User: The target is a PepSY domain-containing protein from Nonomuraea, and the binder is a nanobody.

Target sequence: MDAVKGSKVLSVQSNNGGRLWEVQLAGPDGTERLLEVDDLGRVSGVRVKDTGQGEKARVLGISKDARLSFDDAAAKVSSVVPEGRITHMSLDRYGDDALVWDADVLTSEGVWRGVKVDARSGAVTKNG

Starting nanobody: QLQLVESGGGLVQPGGSLRLSCEASGFTLRGTISYWYRQAPGKQRELVAFIIGENVTLYADSVKGRFTISRDNAKNTVYLQMNSLRPEDTAIYYCVTILVDGDEATKYWGKGTPVTVSS

Predicted starting complex, target first:
Amino acid sequence: MDAVKGSKVLSVQSNNGGRLWEVQLAGPDGTERLLEVDDLGRVSGVRVKDTGQGEKARVLGISKDARLSFDDAAAKVSSVVPEGRITHMSLDRYGDDALVWDADVLTSEGVWRGVKVDARSGAVTKNG
Amino acid sequence: QLQLVESGGGLVQPGGSLRLSCEASGFTLRGTISYWYRQAPGKQRELVAFIIGENVTLYADSVKGRFTISRDNAKNTVYLQMNSLRPEDTAIYYCVTILVDGDEATKYWGKGTPVTVSS
């Protein structure tokens, strides 16, 4: 059985100097869940966000409309910043209702770069 | 049935390399969180590396620069490339995946693959 059927990664965020990851998941009903994974490999378990039906509908909409998964977007980010390490990436709408995987990437030289991947077309925009 | 099967362990000399594989069956690794733990005799388990997607990674300080975690979603497999191996890397290495089902995250463990680094 697919135990995470319909669940999708919406965002990742590196915290505590890279020693902690916060992971946001969208469930099949639009419920958002948060996980924390630390540098000891401990997972705090799933924390369900208490959100209203409007927010659940919004989350379902962006999850459903995205043609590229987190994995797809992360691969495109790596192709344009191959020496870089993603420190944050999230799926959301911005600007003129564009649906975008928005990534923060730290290069091997310590330079921060922004990379946006259109979640429908896969078109990549790089800041810097 | 949900299974994680590790392979690629063995005996290797210091300075050598090994590539561990962890193949998942019964579920897809795409969109999941995977990682490697290790446990040496008489010691507690410790994190080696974890991965989300194909390139969001974290490494234990003791292996940074020497080990690389990767994932091939098409092969439903997580890898650990271990270079510049040292005797202190001797341990049983376990593949772990976190699955979310309803309100809980469940860790699934492989059986482990032993790695011995000695002359």

What does the site look like?

Expert: It spans strands bearing hydrophobic target residues such as Val9, Trp21 and Val23, a loop containing Asp39 and Leu40, and a helical stretch from Phe70 to Ser78. Numbering is sequential along each chain, with no antibody scheme. All structures and outcomes here are model predictions, not experimental results.

User: The first step changes the binder's CDR3 loop with Glu104Arg and Ala105Arg. Would you keep this variant or drop it?

Expert: Drop it; predicted binding suffers. The pair makes the loop considerably more positive, but neither this variant nor the start is placed reliably on the target, so contacts cannot explain the loss.

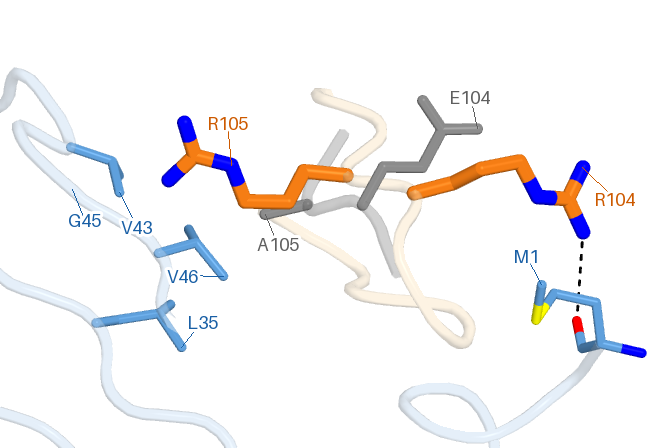
Glu104Arg and Ala105Arg near target Leu35, Val43 and Val46, with old side chains gray, new ones orange and target residues blue. Dashes in these pictures mark polar contacts in a single prediction; the text goes by what most predictions agree on, which may be fewer bonds.

User: How does Ile33Glu with Ala105Phe stack up against the working design?

Expert: Behind it, in the predictions. A hydrophobic CDR1 side chain becomes acidic, and a small CDR3 one becomes aromatic. The binding geometry remains uncertain, and either change could be responsible.

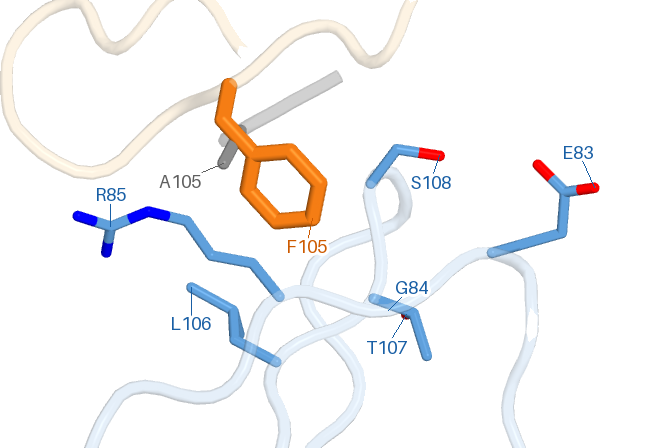
Ala105Phe near target Arg85, Leu106 and Thr107, with the old binder laid onto the new pose.

User: Should Gly53Lys with Asn55Arg count as a gain of binding?

Expert: No, it is predicted to lose binding. Both changes put long, positive side chains into CDR2, but without a dependable model of the complex, the cause stays open.

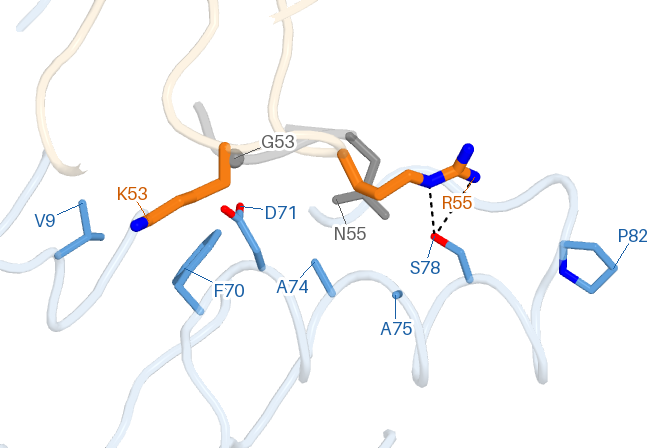
Gly53Lys and Asn55Arg near target Phe70, Asp71, Ala74 and Ser78.

User: What is the expected effect of Gly102Asp?

Expert: Essentially none is expected. CDR3 trades a flexible glycine for an acid, and the binder still has no settled position.

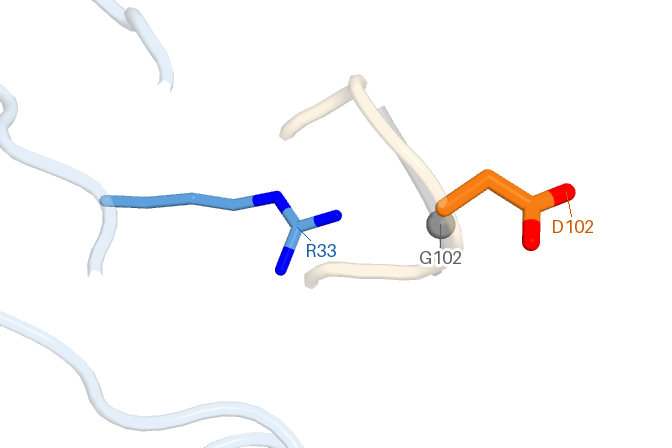
Gly102Asp beside target Arg33.

User: Would you keep Phe50Pro with Ile52Asn?

Expert: Drop it; computed binding suffers. CDR2 gives up two large hydrophobic side chains, and proline can disrupt a strand. Either might matter, though there are no trustworthy contacts to check.

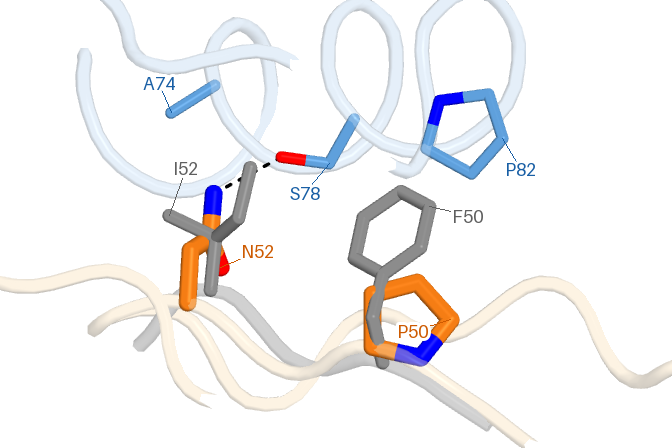
Phe50Pro and Ile52Asn with target Ala74, Ser78 and Pro82, the old binder laid onto the new pose.

User: How does Lys107Tyr compare with the working design?

Expert: Roughly level in predicted binding. Replacing this CDR3 charge with an aromatic ring leaves the placement unresolved, and the start remains the working design.

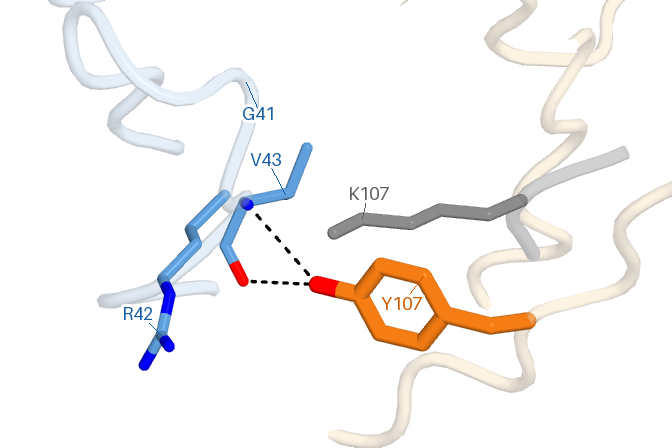
Lys107Tyr near target Gly41, Arg42 and Val43.

User: Is Glu54His a gain-of-binding variant?

Expert: Yes, the predicted gain is large, and it becomes the working design. The binder now takes a defined position, with His54 in CDR2 resting against target Ala74 and Ala75 and hydrogen bonding to target Ser78. A mostly neutral ring plausibly suits those small nonpolar helix residues better than glutamate, whose charge is costly to shield from water.

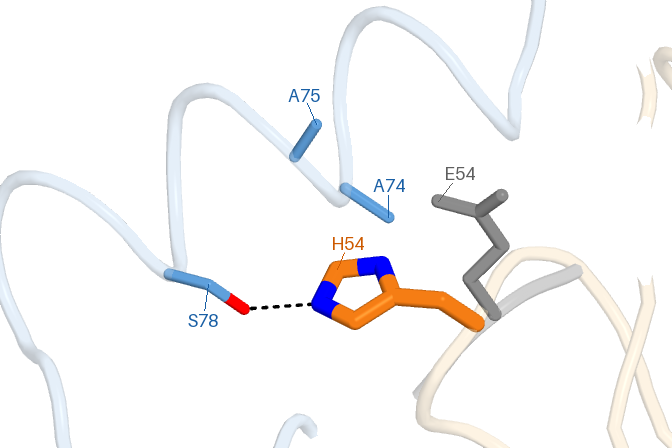
Glu54His beside target Ala74, Ala75 and Ser78.

User: What should I expect from Thr57Trp?

Expert: No real effect on predicted binding, so Thr57 stays. Either side chain at this CDR2 position only grazes target Trp21, so the larger ring apparently adds little. Elsewhere, binder Ile52 trades target Val23 for Val12 and Trp21, while CDR1 loses contacts with target Asp71.

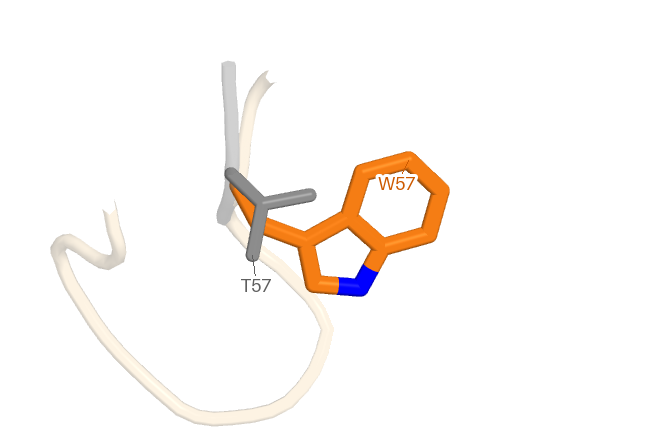
Thr57Trp, with no target residue near enough to draw.

User: Keep or drop Phe27Leu with Val56Met?

Expert: Drop it; modelled binding suffers. In CDR1, Phe27 lies against target Val4, which leucine hardly reaches. In CDR2, Met56 keeps valine's contacts with target Trp21 and Phe70 and adds Val12 and Ile86. However, binder Ile52 shifts from target Val9 and Val23 to Val12, and binder Leu58 leaves target Trp21. The lost ring or the rearranged neighbors may outweigh methionine's extra reach.

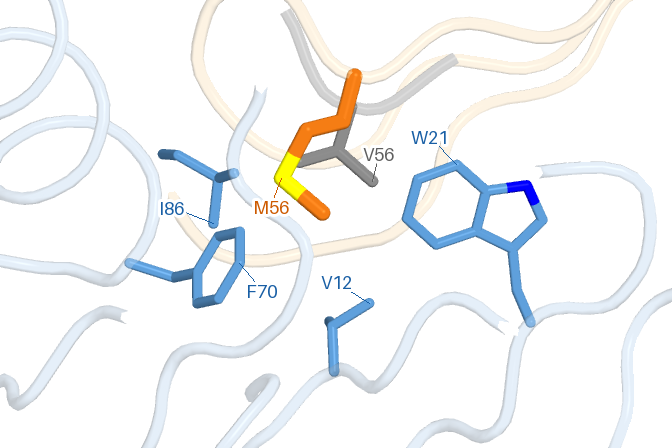
Val56Met among target Val12, Trp21, Phe70 and Ile86.

User: How does Arg30Asp with Leu58His stack up?

Expert: Roughly level by prediction, so neither is carried forward. In CDR1, Arg30's salt bridge to target Asp72 goes, while Asp30 hydrogen bonds to target Ser69 and sits near the like charge of target Asp71. In CDR2, His58 covers less of the target than leucine but bonds to target Asp39's backbone. The binder shifts, gaining hydrogen bonds to target Leu40 and Gly41 and losing those from its own Gly31. These trades may cancel.

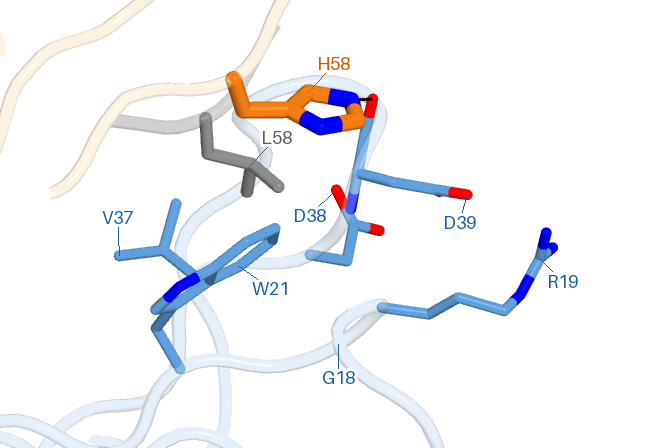
Leu58His near target Arg19, Trp21, Asp38 and Asp39.

User: Does Gly31Pro count as a gain?

Expert: No, it loses a great deal of predicted binding. The backbone of binder Gly31 hydrogen bonds to target Asp71 and to the backbone of target Val9. With proline, the binder can no longer be placed reliably. Proline lacks a backbone NH and restricts the chain's shape, which probably prevents this close approach.

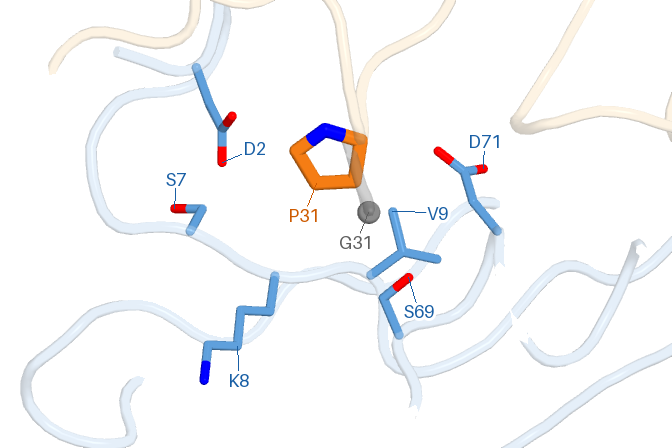
Gly31Pro near target Lys8, Val9, Ser69 and Asp71.

User: What is the expected effect of Arg30Glu with Lys107Glu?

Expert: It is expected to enhance binding, and both changes enter the working design. Glu30 hydrogen bonds to target Ser69 and, through its backbone, to target Lys8, although a like charge now faces target Asp72 in place of the salt bridge. Glu107 only brushes target Val43, where lysine lies against it, and binder Lys64 gains a salt bridge to target Asp39. The new bonds may outweigh the repulsion, but neither change can be credited alone.

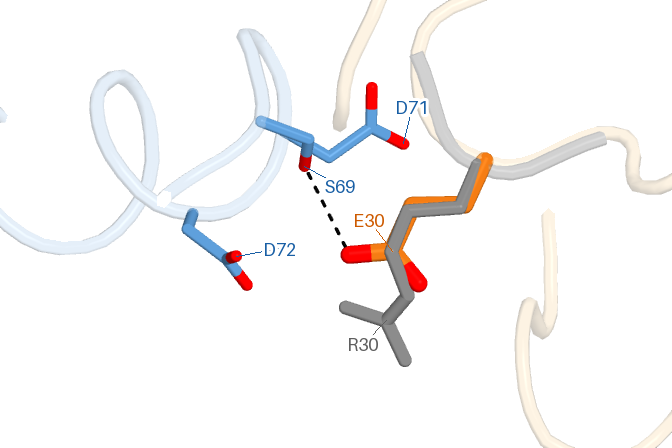
Arg30Glu beside target Ser69, Asp71 and Asp72.

User: Would you keep Gly31Leu with Tyr59Phe?

Expert: Drop it; predicted binding suffers badly. The variant has no dependable position on the target. Binder Tyr59 only skims target Asp39, whereas Gly31 supplies backbone hydrogen bonds, so crowding at position 31 is the likelier cause, though this step does not separate them.

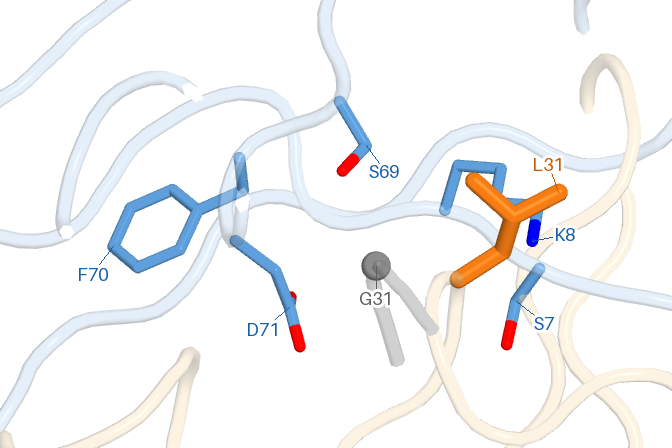
Gly31Leu laid onto the earlier design's pose, near target Lys8, Ser69 and Asp71.

User: Where does Gly31Asp with Glu104Asp stand against the working design?

Expert: Far behind it in computed binding. Asp31 bonds to target Ser69 and the backbone of target Asp71, but glycine's own backbone bonds disappear. Binder Phe50 also leaves target Trp21, and binder Lys64 loses its salt bridge. Either acid at 104 hardly meets target Arg33, which again suggests that position 31 needs glycine.

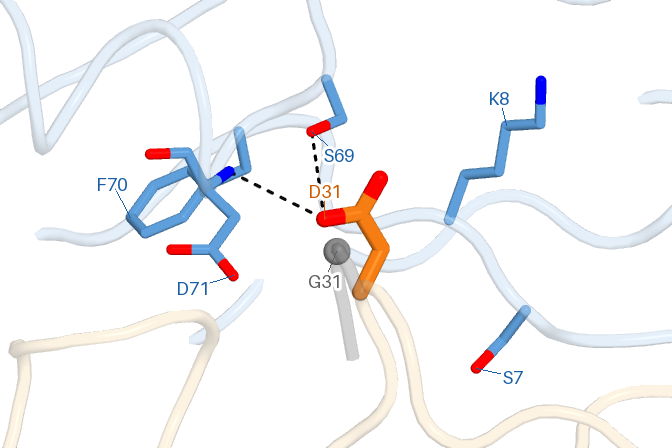
Gly31Asp near target Lys8, Ser69, Phe70 and Asp71.

User: Is Asn55Leu with Ile98Leu a gain of binding?

Expert: No, the predicted loss is large. Leu55 touches target Ala74 but cannot reproduce asparagine's hydrogen bond to target Ser78. In CDR3, Ile98 nestles against target Leu25 and Leu35 and makes a backbone bond to target Ser7, whereas Leu98 only grazes target Leu35 and Val43. Both losses may contribute, and the second suggests that branching matters even between side chains of equal size.

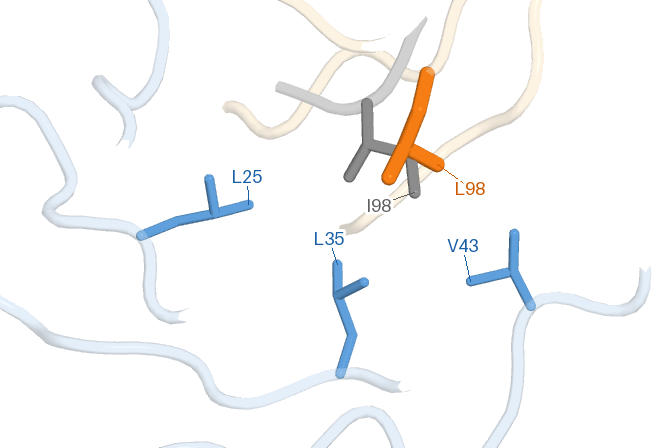
Ile98Leu near target Leu25, Leu35 and Val43.

User: In short, what is expected of Leu58Thr with Glu107Lys?

Expert: It is expected to enhance binding greatly, and it becomes the working design. Leu58 spreads over target Arg19, Trp21 and Val37 through Asp39, while threonine touches only Asp39. The restored Lys107 hydrogen bonds to target Gly41's backbone. The binder shifts, so that its Tyr35 also bonds there and its Thr28 backbone bonds to target Lys8, at the cost of some packing elsewhere. A smaller residue at 58 may permit better seating, but the two changes share the result.

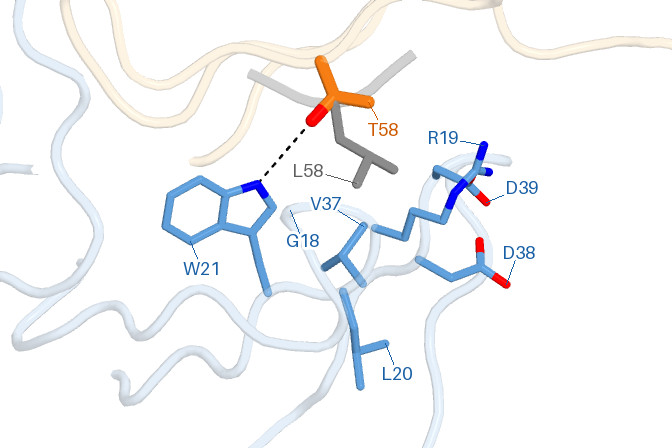
Leu58Thr near target Arg19, Trp21, Val37 and Asp39.

User: Keep or drop His54Thr with Thr58His?

Expert: Drop it; modelled binding falls sharply. Thr54 contacts target Asp71 instead of covering target Ala74 and Ala75. His58 reaches target Trp21 and bonds to target Asp39's backbone, yet CDR1 loses hydrogen bonds to target Lys8 and Ser69. Given the effect of Glu54His alone, removing that ring is a plausible cause, though His58 may contribute.

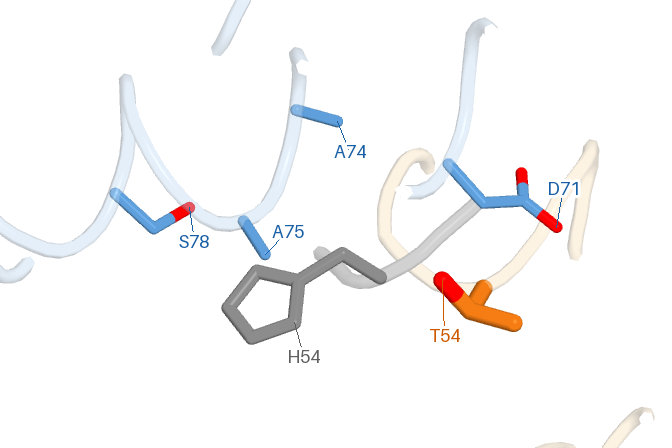
His54Thr beside target Asp71, Ala74, Ala75 and Ser78.

User: How does Thr58Val with Asp103Phe stack up?

Expert: Behind the working design in predicted binding. Val58 retains the contact with target Asp39 and adds Trp21. In CDR3, Phe103 leans on target Val48, which aspartate scarcely reaches. These added contacts do not explain the loss, although both changes replace polar groups that may be more comfortable near water.

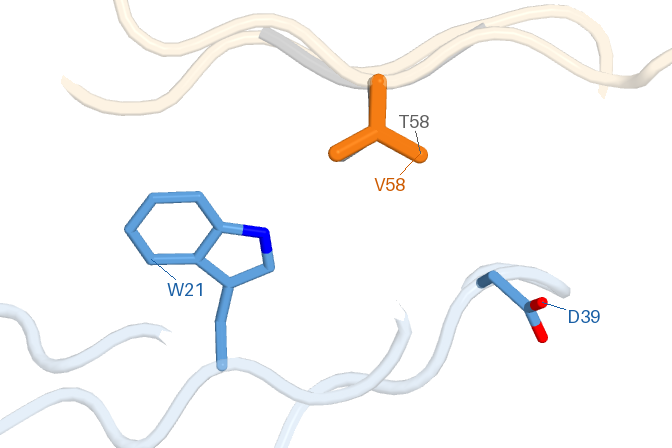
Thr58Val beside target Trp21 and Asp39.

User: Which design ranks highest overall?

Expert: The one carrying Arg30Glu, Glu54His and Leu58Thr, with position 107 back at lysine. Its predicted binding is far better than the start's, and its interface is modelled with confidence.

Its sequence: QLQLVESGGGLVQPGGSLRLSCEASGFTLEGTISYWYRQAPGKQRELVAFIIGHNVTTYADSVKGRFTISRDNAKNTVYLQMNSLRPEDTAIYYCVTILVDGDEATKYWGKGTPVTVSS

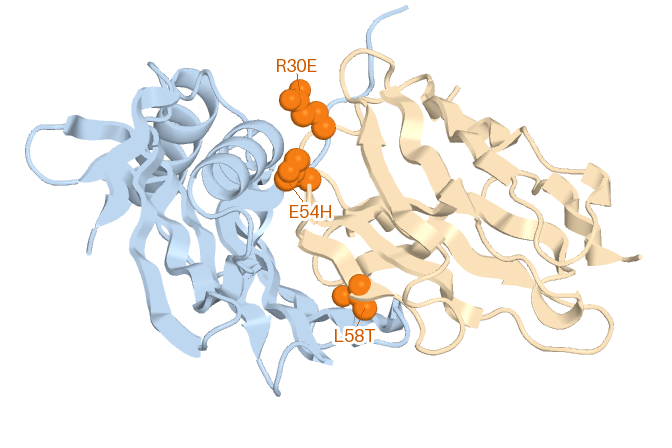
The whole final complex, with the target pale blue, the binder pale orange and the side chains that differ from the start as orange spheres.

User: What does this target want from a binder?

Expert: The predictions most clearly favor two binder residues, each supported by a single change: Gly31, whose backbone bonds to target Val9 and Asp71, and His54, whose ring covers target Ala74 and Ala75.

The modelled interface also has a hydrophobic center, where binder Ile33, Phe50, Ile52 and Val56 meet the patch around target Trp21, Val23 and Phe70. Nearby, binder Ile98 meets target Val43, and binder Val100 meets target Leu25. Polar groups surround this center: binder Tyr35, Tyr37 and Lys107 bond to the target backbone around Gly41, binder Asn55 to target Ser78, and binder Arg71 and Asn73 to target Asp71. Binder Glu30 and the small, polar Thr58 are favored too, though only on evidence from paired changes.

The predictions argue against replacing Gly31 or His54 and, less directly, against stripping the hydrophobic center, reshaping Ile98, losing Asn55's hydrogen bond or adding pairs of positive charges to CDR2 or CDR3. They favor close fit and well-placed hydrogen bonds over extra bulk.